The target is Tai4, an amidase immunity protein of the Pseudomonas type VI secretion system. The site covered by this 92-residue minibinder combines target helices with stretches of loop.

Target sequence: MRYLIICLLSLLGPYLALADETHIEQARQTLKNYGLSHCILAPFNERSALRKDIALSADAYSFMGNGLHSILQNEDTLQVLHDPYKETLSYVLAAYEQTPSRSKHSNEKVVFLACLKIYNSEAFNCFIQTQDAYISD

Starting binder sequence: QNFEDLNPEEQRRVFKRILLLMFMKLQYNIGMAKMDGDPKEAAKNERLLKLVEALYMEFMKTQSVAYVLSEIKKDPDLYKLYERFKDWVMSQ

Structure prediction before any mutation:
């Protein structure tokens, strides 16, 4: 049942054409890139120039940068009601734990491989589309 | 169009939005600093978050952009964040 709802949203693509399709595709891509950046960041908490560069990439794809999704907030209480960036972070961290990526040589989990598998997955694309209601004009 | 060119009602609406964005960014920064194991950065952002919350409440009470902006300007870190969000909002 949940997969039918996600697939049905994808099949409603012609109805989403009332919005700018290029804008929606750009927004989805920036949120995917935000997710990829955070997938890599979480397991690599050792200080390094690479980690800093990836953190800057995450900021660049956030609402403070080129991210096109809005955070829904109660203006009277300041309470956040829905945050597409937090939802994407939660998704990729959970998916990371479930994604096999063991190295044959070291029997260690390969972070970049796991994160690329998630980034390229149809499940992630479907998740990203669930955030379309929060795309800013 | 410059923030200063807006009529007073529009300035209040835009200023409110800027404060809300600052609050959200500071919450994000605190989460990131904790995940990075950086307690100095977390404490810096927590201090700024408390200031923004207080200034938002003061703005809701007074509706004075000039007063609250003068308070923002006293803190260089807070003012830098304000200027970034002002520029972003005005470019939309």
């Amino acid at each position: 049942m949940r997969y039918l709802i996600i697939c049905l949203l994808s099949l409603l693509g012609p109805y989403l054409a009332l919005a700018d399709e290029t804008h929606i595709e750009q927004a989805r891509q920036t949120l995917k890139n935000y997710g990829l950046s955070h997938c890599i960041l979480a397991p690599f908490n050792e200080r390094s120039a690479l980690r800093k560069d990836i953190a800057l990439s995450a900021d660049a794809y956030s609402f403070m940068g080129n991210g096109l999704h809005s955070i829904l907030q109660n203006e009277d209480t300041l309470q956040v009601l829905h945050d597409p960036y937090k939802e994407t972070l939660s998704y990729v961290l959970a998916a990371y734990e479930q994604t096999p990526s063991r190295s044959k040589h070291s029997n260690e989990k390969v972070v970049f491989l796991a994160c690329l598998k998630i980034y390229n997955s149809e499940a992630f694309n479907c998740f990203i589309q669930t955030q379309d209601a929060y795309i800013s004009d | 169009q410059n923030f200063e060119d807006l009529n007073p009602e529009e300035q209040r609406r835009v200023f409110k939005r800027i404060l809300l964005l600052m609050f959200m960014k500071l919450q994000y920064n605190i989460g990131m600093a904790k995940m990075d194991g950086d307690p100095k950065e977390a404490a810096k952002n927590e201090r700024l978050l408390k200031l923004v919350e207080a200034l938002y409440m003061e703005f809701m009470k007074t509706q004075s952009v000039a007063y609250v902006l003068s308070e923002i300007k006293k803190d260089p870190d807070l003012y830098k964040l304000y200027e970034r969000f002002k520029d972003w909002v005005m470019s939309q």

All structures and binding outcomes here are computed, not measured, and may be mistaken. Each round makes replacements in the binder and compares the variant with the parent sequence, the best design so far.

Round 1. What do K25F in helix 1 and E53F in helix 2 do together?

Result: The variant ranks about level with the parent sequence and is not kept. Binder K25 only grazes target D59 and F63, whereas F25 rests against target M64. Position 53 lies against target L78 with either side chain, and the added aromatic surface brings no net gain.

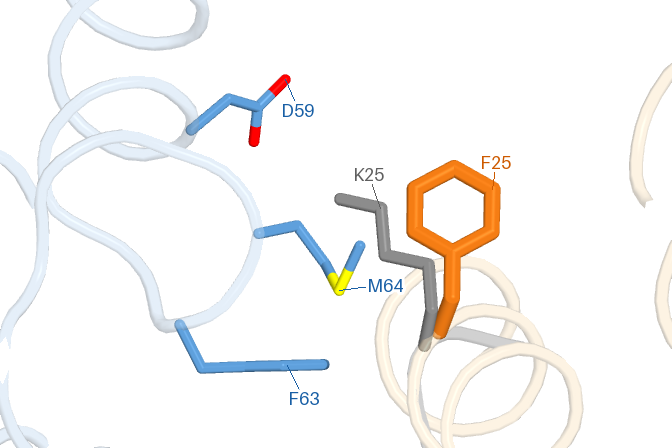
K25F near target D59, F63 and M64, with the old side chain gray, the new one orange and target residues blue. Dashes in these pictures mark polar contacts in a single prediction; the text follows the consensus of the predictions, so the two can differ.

Round 2. How does the binder fare with L21F and F23Y in helix 1?

Result: The pair is predicted to be tolerated, and the parent sequence stays. Binder position 21 still meets target F63, and position 23 still meets target L78, so the larger side chains reach no new partners.

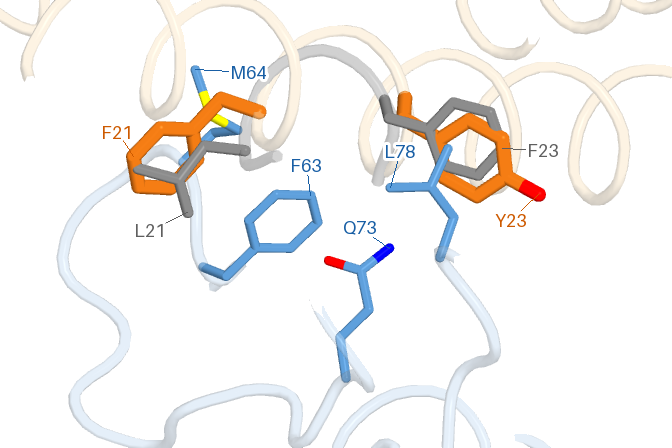
L21F and F23Y with target F63, M64, Q73 and L78.

Round 3. What follows from M32Q in helix 1?

Result: The ranking hardly moves, and M32 stays. The methionine lies against target H38, which the more polar glutamine only brushes. Binder M35 meanwhile gains contact with target L89, which may offset the loss.

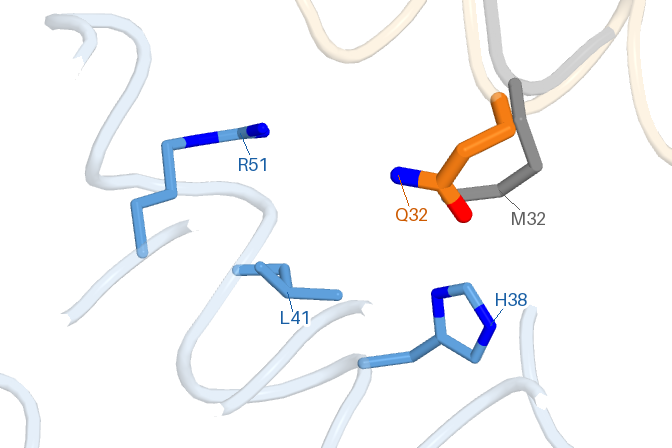
M32Q with target H38, L41 and R51.

Round 4. What happens with K25G and Y28F, both in helix 1?

Result: The variant ranks worse and is dropped. Binder Y28 presses against target H38 and hydrogen-bonds to it, while K25 makes only glancing contact. The variant cannot be placed reliably on the target. Losing the tyrosine hydroxyl could matter, as could putting a flexible glycine in a helix, but the two effects are not separated.

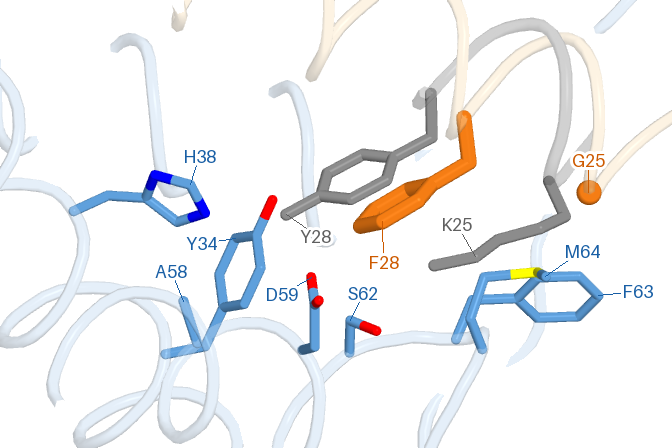
K25G and Y28F with target residues including H38, D59 and F63.

Round 5. How does M57F in helix 2 compare?

Result: It is predicted to be advantageous and enters the parent sequence. Binder M57 contacts target L78, while F57 reaches both T77 and L78. The broad, rigid ring probably covers this part of the target loop more fully.

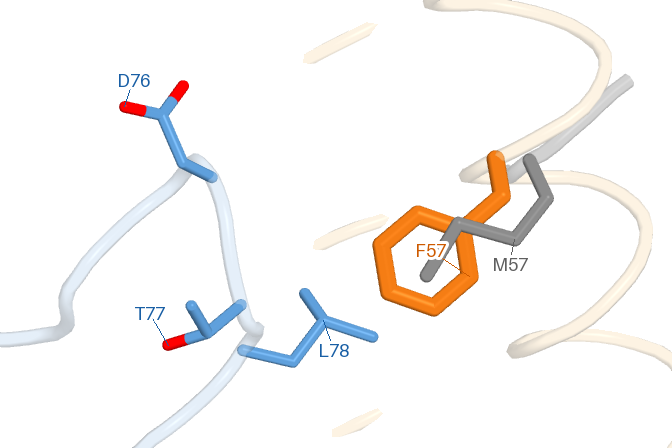
M57F with target D76, T77 and L78.

Round 6. What is the effect of Y56Q in helix 2?

Result: The variant is far less likely to bind, by the model, and Y56 stays. The tyrosine hydrogen-bonds to the backbone of target E75 and lies against E75 and L78. With glutamine, no dependable bound arrangement emerges. Its amide can form hydrogen bonds, but it probably lacks the reach and flat surface needed here.

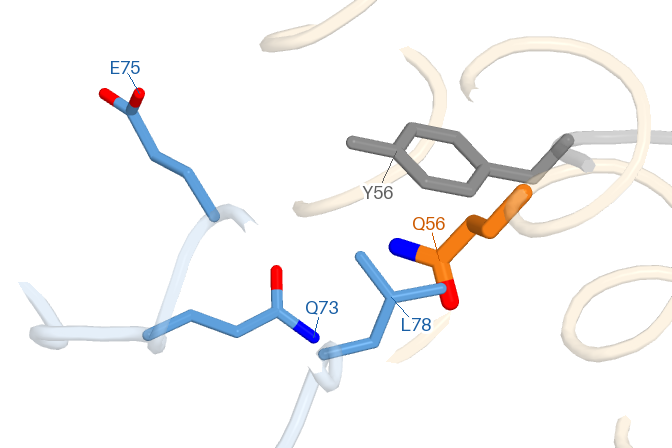
Y56Q with target Q73, E75 and L78.

Round 7. What comes of pairing Y28R in helix 1 with Y56D in helix 2?

Result: The pair scores far below the parent sequence and is discarded. Charged side chains replace the tyrosines that meet target H38 and the target loop at E75 and L78, and the binder's placement becomes uncertain. Round 6 suggests that losing Y56 could be enough, so the share of Y28R is unknown.

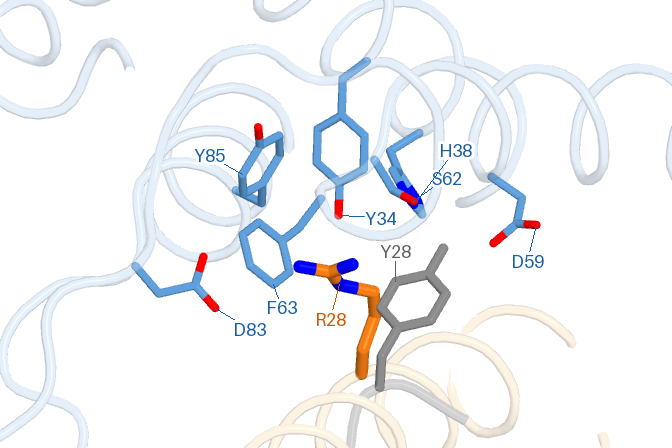
Y28R with target residues including Y34, H38, D59 and F63.

Round 8. Where does M24Y in helix 1 rank?

Result: It ranks about the same and is not carried forward. Binder Y24 keeps methionine's contacts with target F63 and I71, and adds contact and a hydrogen bond with target D83. Elsewhere, binder L20 gains target Q73, but binder L21 and Y28 lose their packing against target M64 and H38, respectively. The gains and losses may cancel.

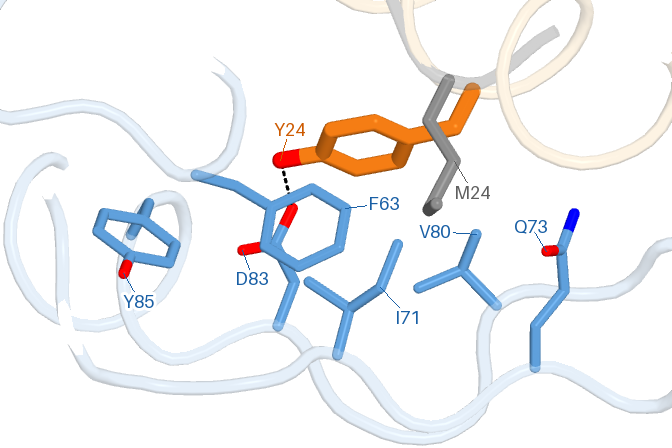
M24Y with target residues including F63, I71 and D83.

Round 9. What do the neighbouring helix 1 replacements F23T and M24Q do?

Result: The variant ranks far better and becomes the parent sequence. Binder T23 trades phenylalanine's contact with target L78 for a hydrogen bond to target Q73. Binder Q24 also hydrogen-bonds to Q73, while retaining the contacts with target F63 and I71. Giving the Q73 amide polar partners plausibly explains the gain, though neither replacement can be credited alone.

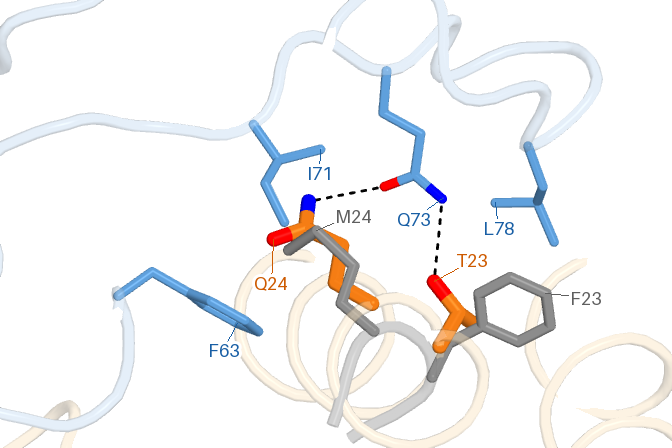
F23T and M24Q with target F63, I71, Q73 and L78.

Round 10. How does G31D in helix 1 affect the design?

Result: The variant is more likely to bind, by the model, and D31 is kept. The glycine has no consistent target partner, whereas aspartate forms a salt bridge with target K86. The charge pairing probably helps, and removing a glycine may also steady the helix.

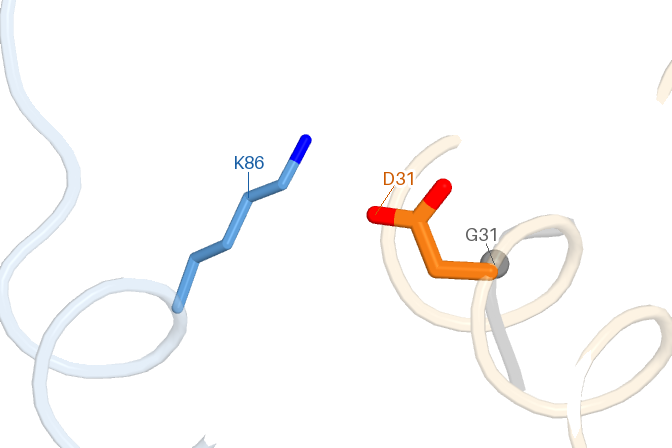
G31D with target K86.

Round 11. What changes with F85V in helix 4?

Result: It scores above the parent sequence and is carried forward. Both side chains rest on target M64, so the contacts do not explain the gain. The smaller valine may simply fit more easily.

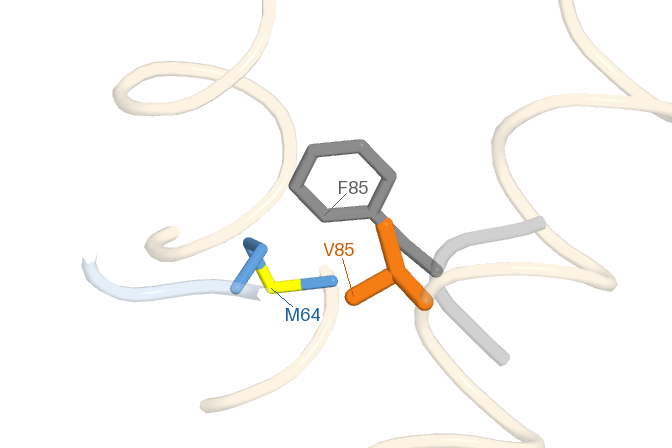
F85V with target M64.

Round 12. How does K25L in helix 1 fare?

Result: It is predicted to be tolerated, with no gain, and K25 stays. In this parent sequence, the lysine already lies against target M64. Leucine touches both target F63 and M64, but binder V85 loses M64, so one hydrophobic contact seems to be exchanged for another.

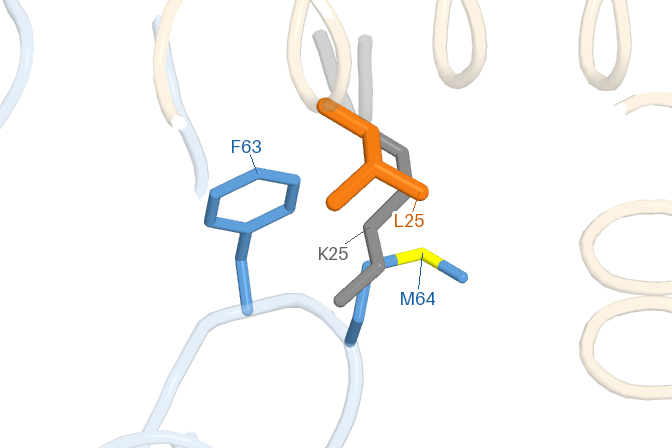
K25L with target F63 and M64.

Round 13. What does L20Y do in helix 1?

Result: It is predicted to be damaging and is dropped. Binder Y20 keeps leucine's contact with target E75, reaches target Q73 and hydrogen-bonds to its backbone. Binder Q24 also gains a hydrogen bond to the backbone of target I71. However, binder K16 and L21 no longer pack against target E75 and F63, respectively. The bulkier ring may shift its neighbours at a cost the new bonds do not repay.

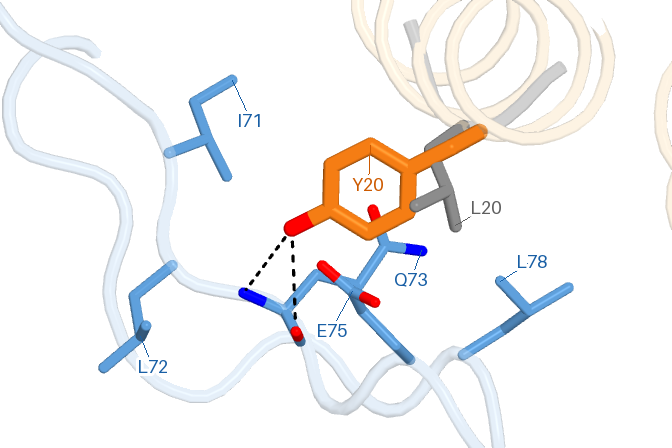
L20Y with target residues including I71, Q73 and E75.

Round 14. What is the outcome of Y56R in helix 2?

Result: The variant ranks far worse, and the parent sequence is unchanged. No trustworthy complex is predicted without the tyrosine's hold on target E75 and L78. Arginine could in principle pair with E75, but opposite charge appears to be no substitute for the ring and its hydrogen bond to the target backbone.

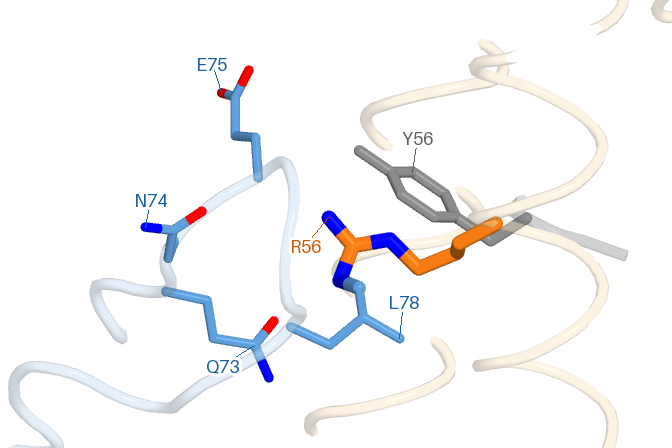
Y56R with target Q73, N74, E75 and L78.

Round 15. How does Q27R in helix 1 compare?

Result: It scores about level and is not adopted. Binder Q27 has no stable target contact, and the longer arginine only skims target L78 and V80, neither of which offers it an opposite charge.

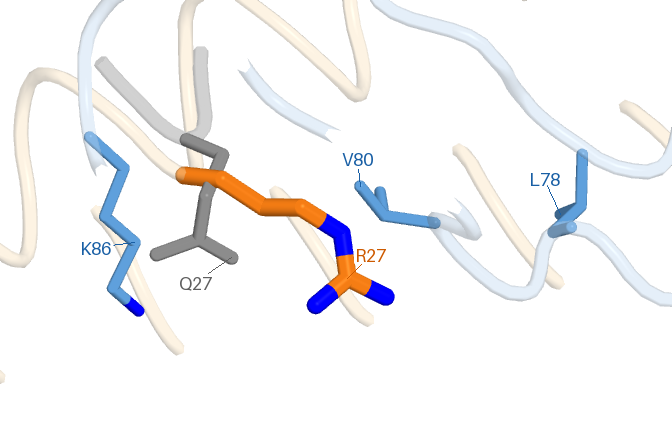
Q27R with target L78, V80 and K86.

Round 16. What happens when Y28M in helix 1 accompanies E53Q in helix 2?

Result: The variant is about as likely to bind, by the model, and neither replacement is kept. By now, binder Y28 lies against target Y34 and F63 and hydrogen-bonds to target D59. Methionine instead meets target S62, F63 and Y85, while binder Q53 keeps the contact with target L78. Binder K25 leaves target M64, and both it and binder R84 form salt bridges with D59, perhaps compensating for the lost hydrogen bond.

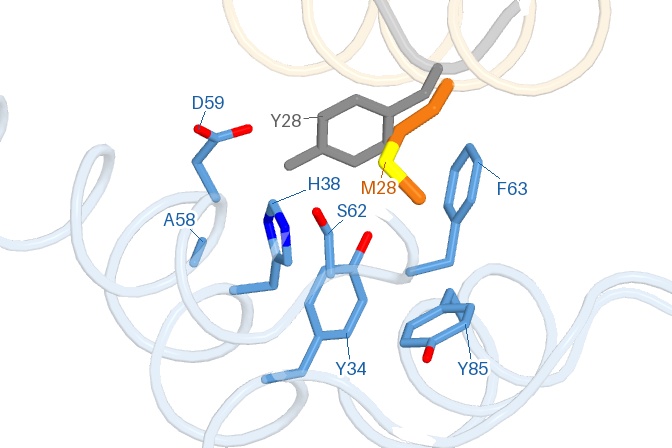
Y28M with target residues including Y34, D59, S62, F63 and Y85.

Round 17. What does G37D do in a binder loop?

Result: It ranks about the same, and G37 stays. Neither residue makes a lasting contact with the target, which fits the lack of effect.

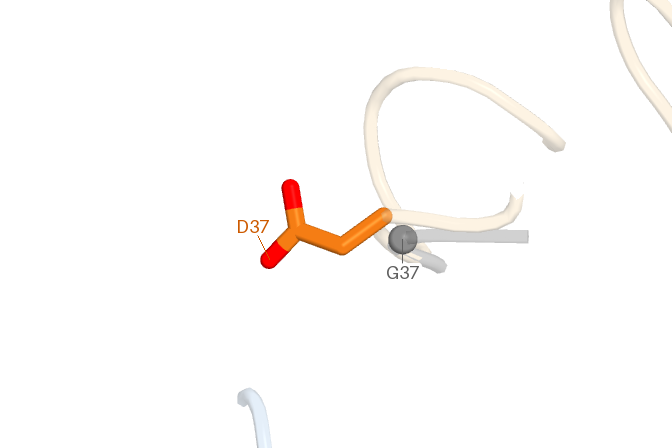
G37D, with no target residue close enough to be drawn.

The best design overall carries F23T, M24Q, G31D, M57F and F85V. It ranks far better than the start, and its interface is predicted with confidence.

Final binder sequence: QNFEDLNPEEQRRVFKRILLLMTQKLQYNIDMAKMDGDPKEAAKNERLLKLVEALYFEFMKTQSVAYVLSEIKKDPDLYKLYERVKDWVMSQ

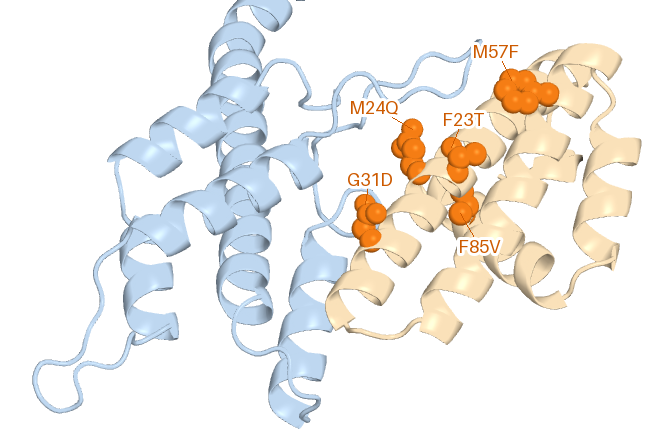
The whole final complex, with the target pale blue, the binder pale orange and side chains that differ from the start as orange spheres.

The predictions favor a binder that holds the Tai4 loop from I71 to L78. That means tyrosine at binder position 56 for target E75 and L78, phenylalanine at 57 for target T77 and L78, and the polar pair T23 and Q24 for target Q73. Binder K16 and L20 also meet target E75, the lysine through a salt bridge.

Beyond that stretch, they favor a small hydrophobic residue at binder position 85, beside target M64, and aspartate at 31, although its salt bridge to target K86 is not a steady feature of the final complex. Binder Y28 sits against target Y34, D59 and F63, but methionine is tolerated there alongside E53Q.

The predictions argue most strongly against glutamine or a charged residue at binder position 56, and also against tyrosine at 20 and the combination of K25G and Y28F. Extra contacts alone are a poor guide, since those gained by M24Y, K25L and L20Y come with losses elsewhere and no predicted improvement in binding.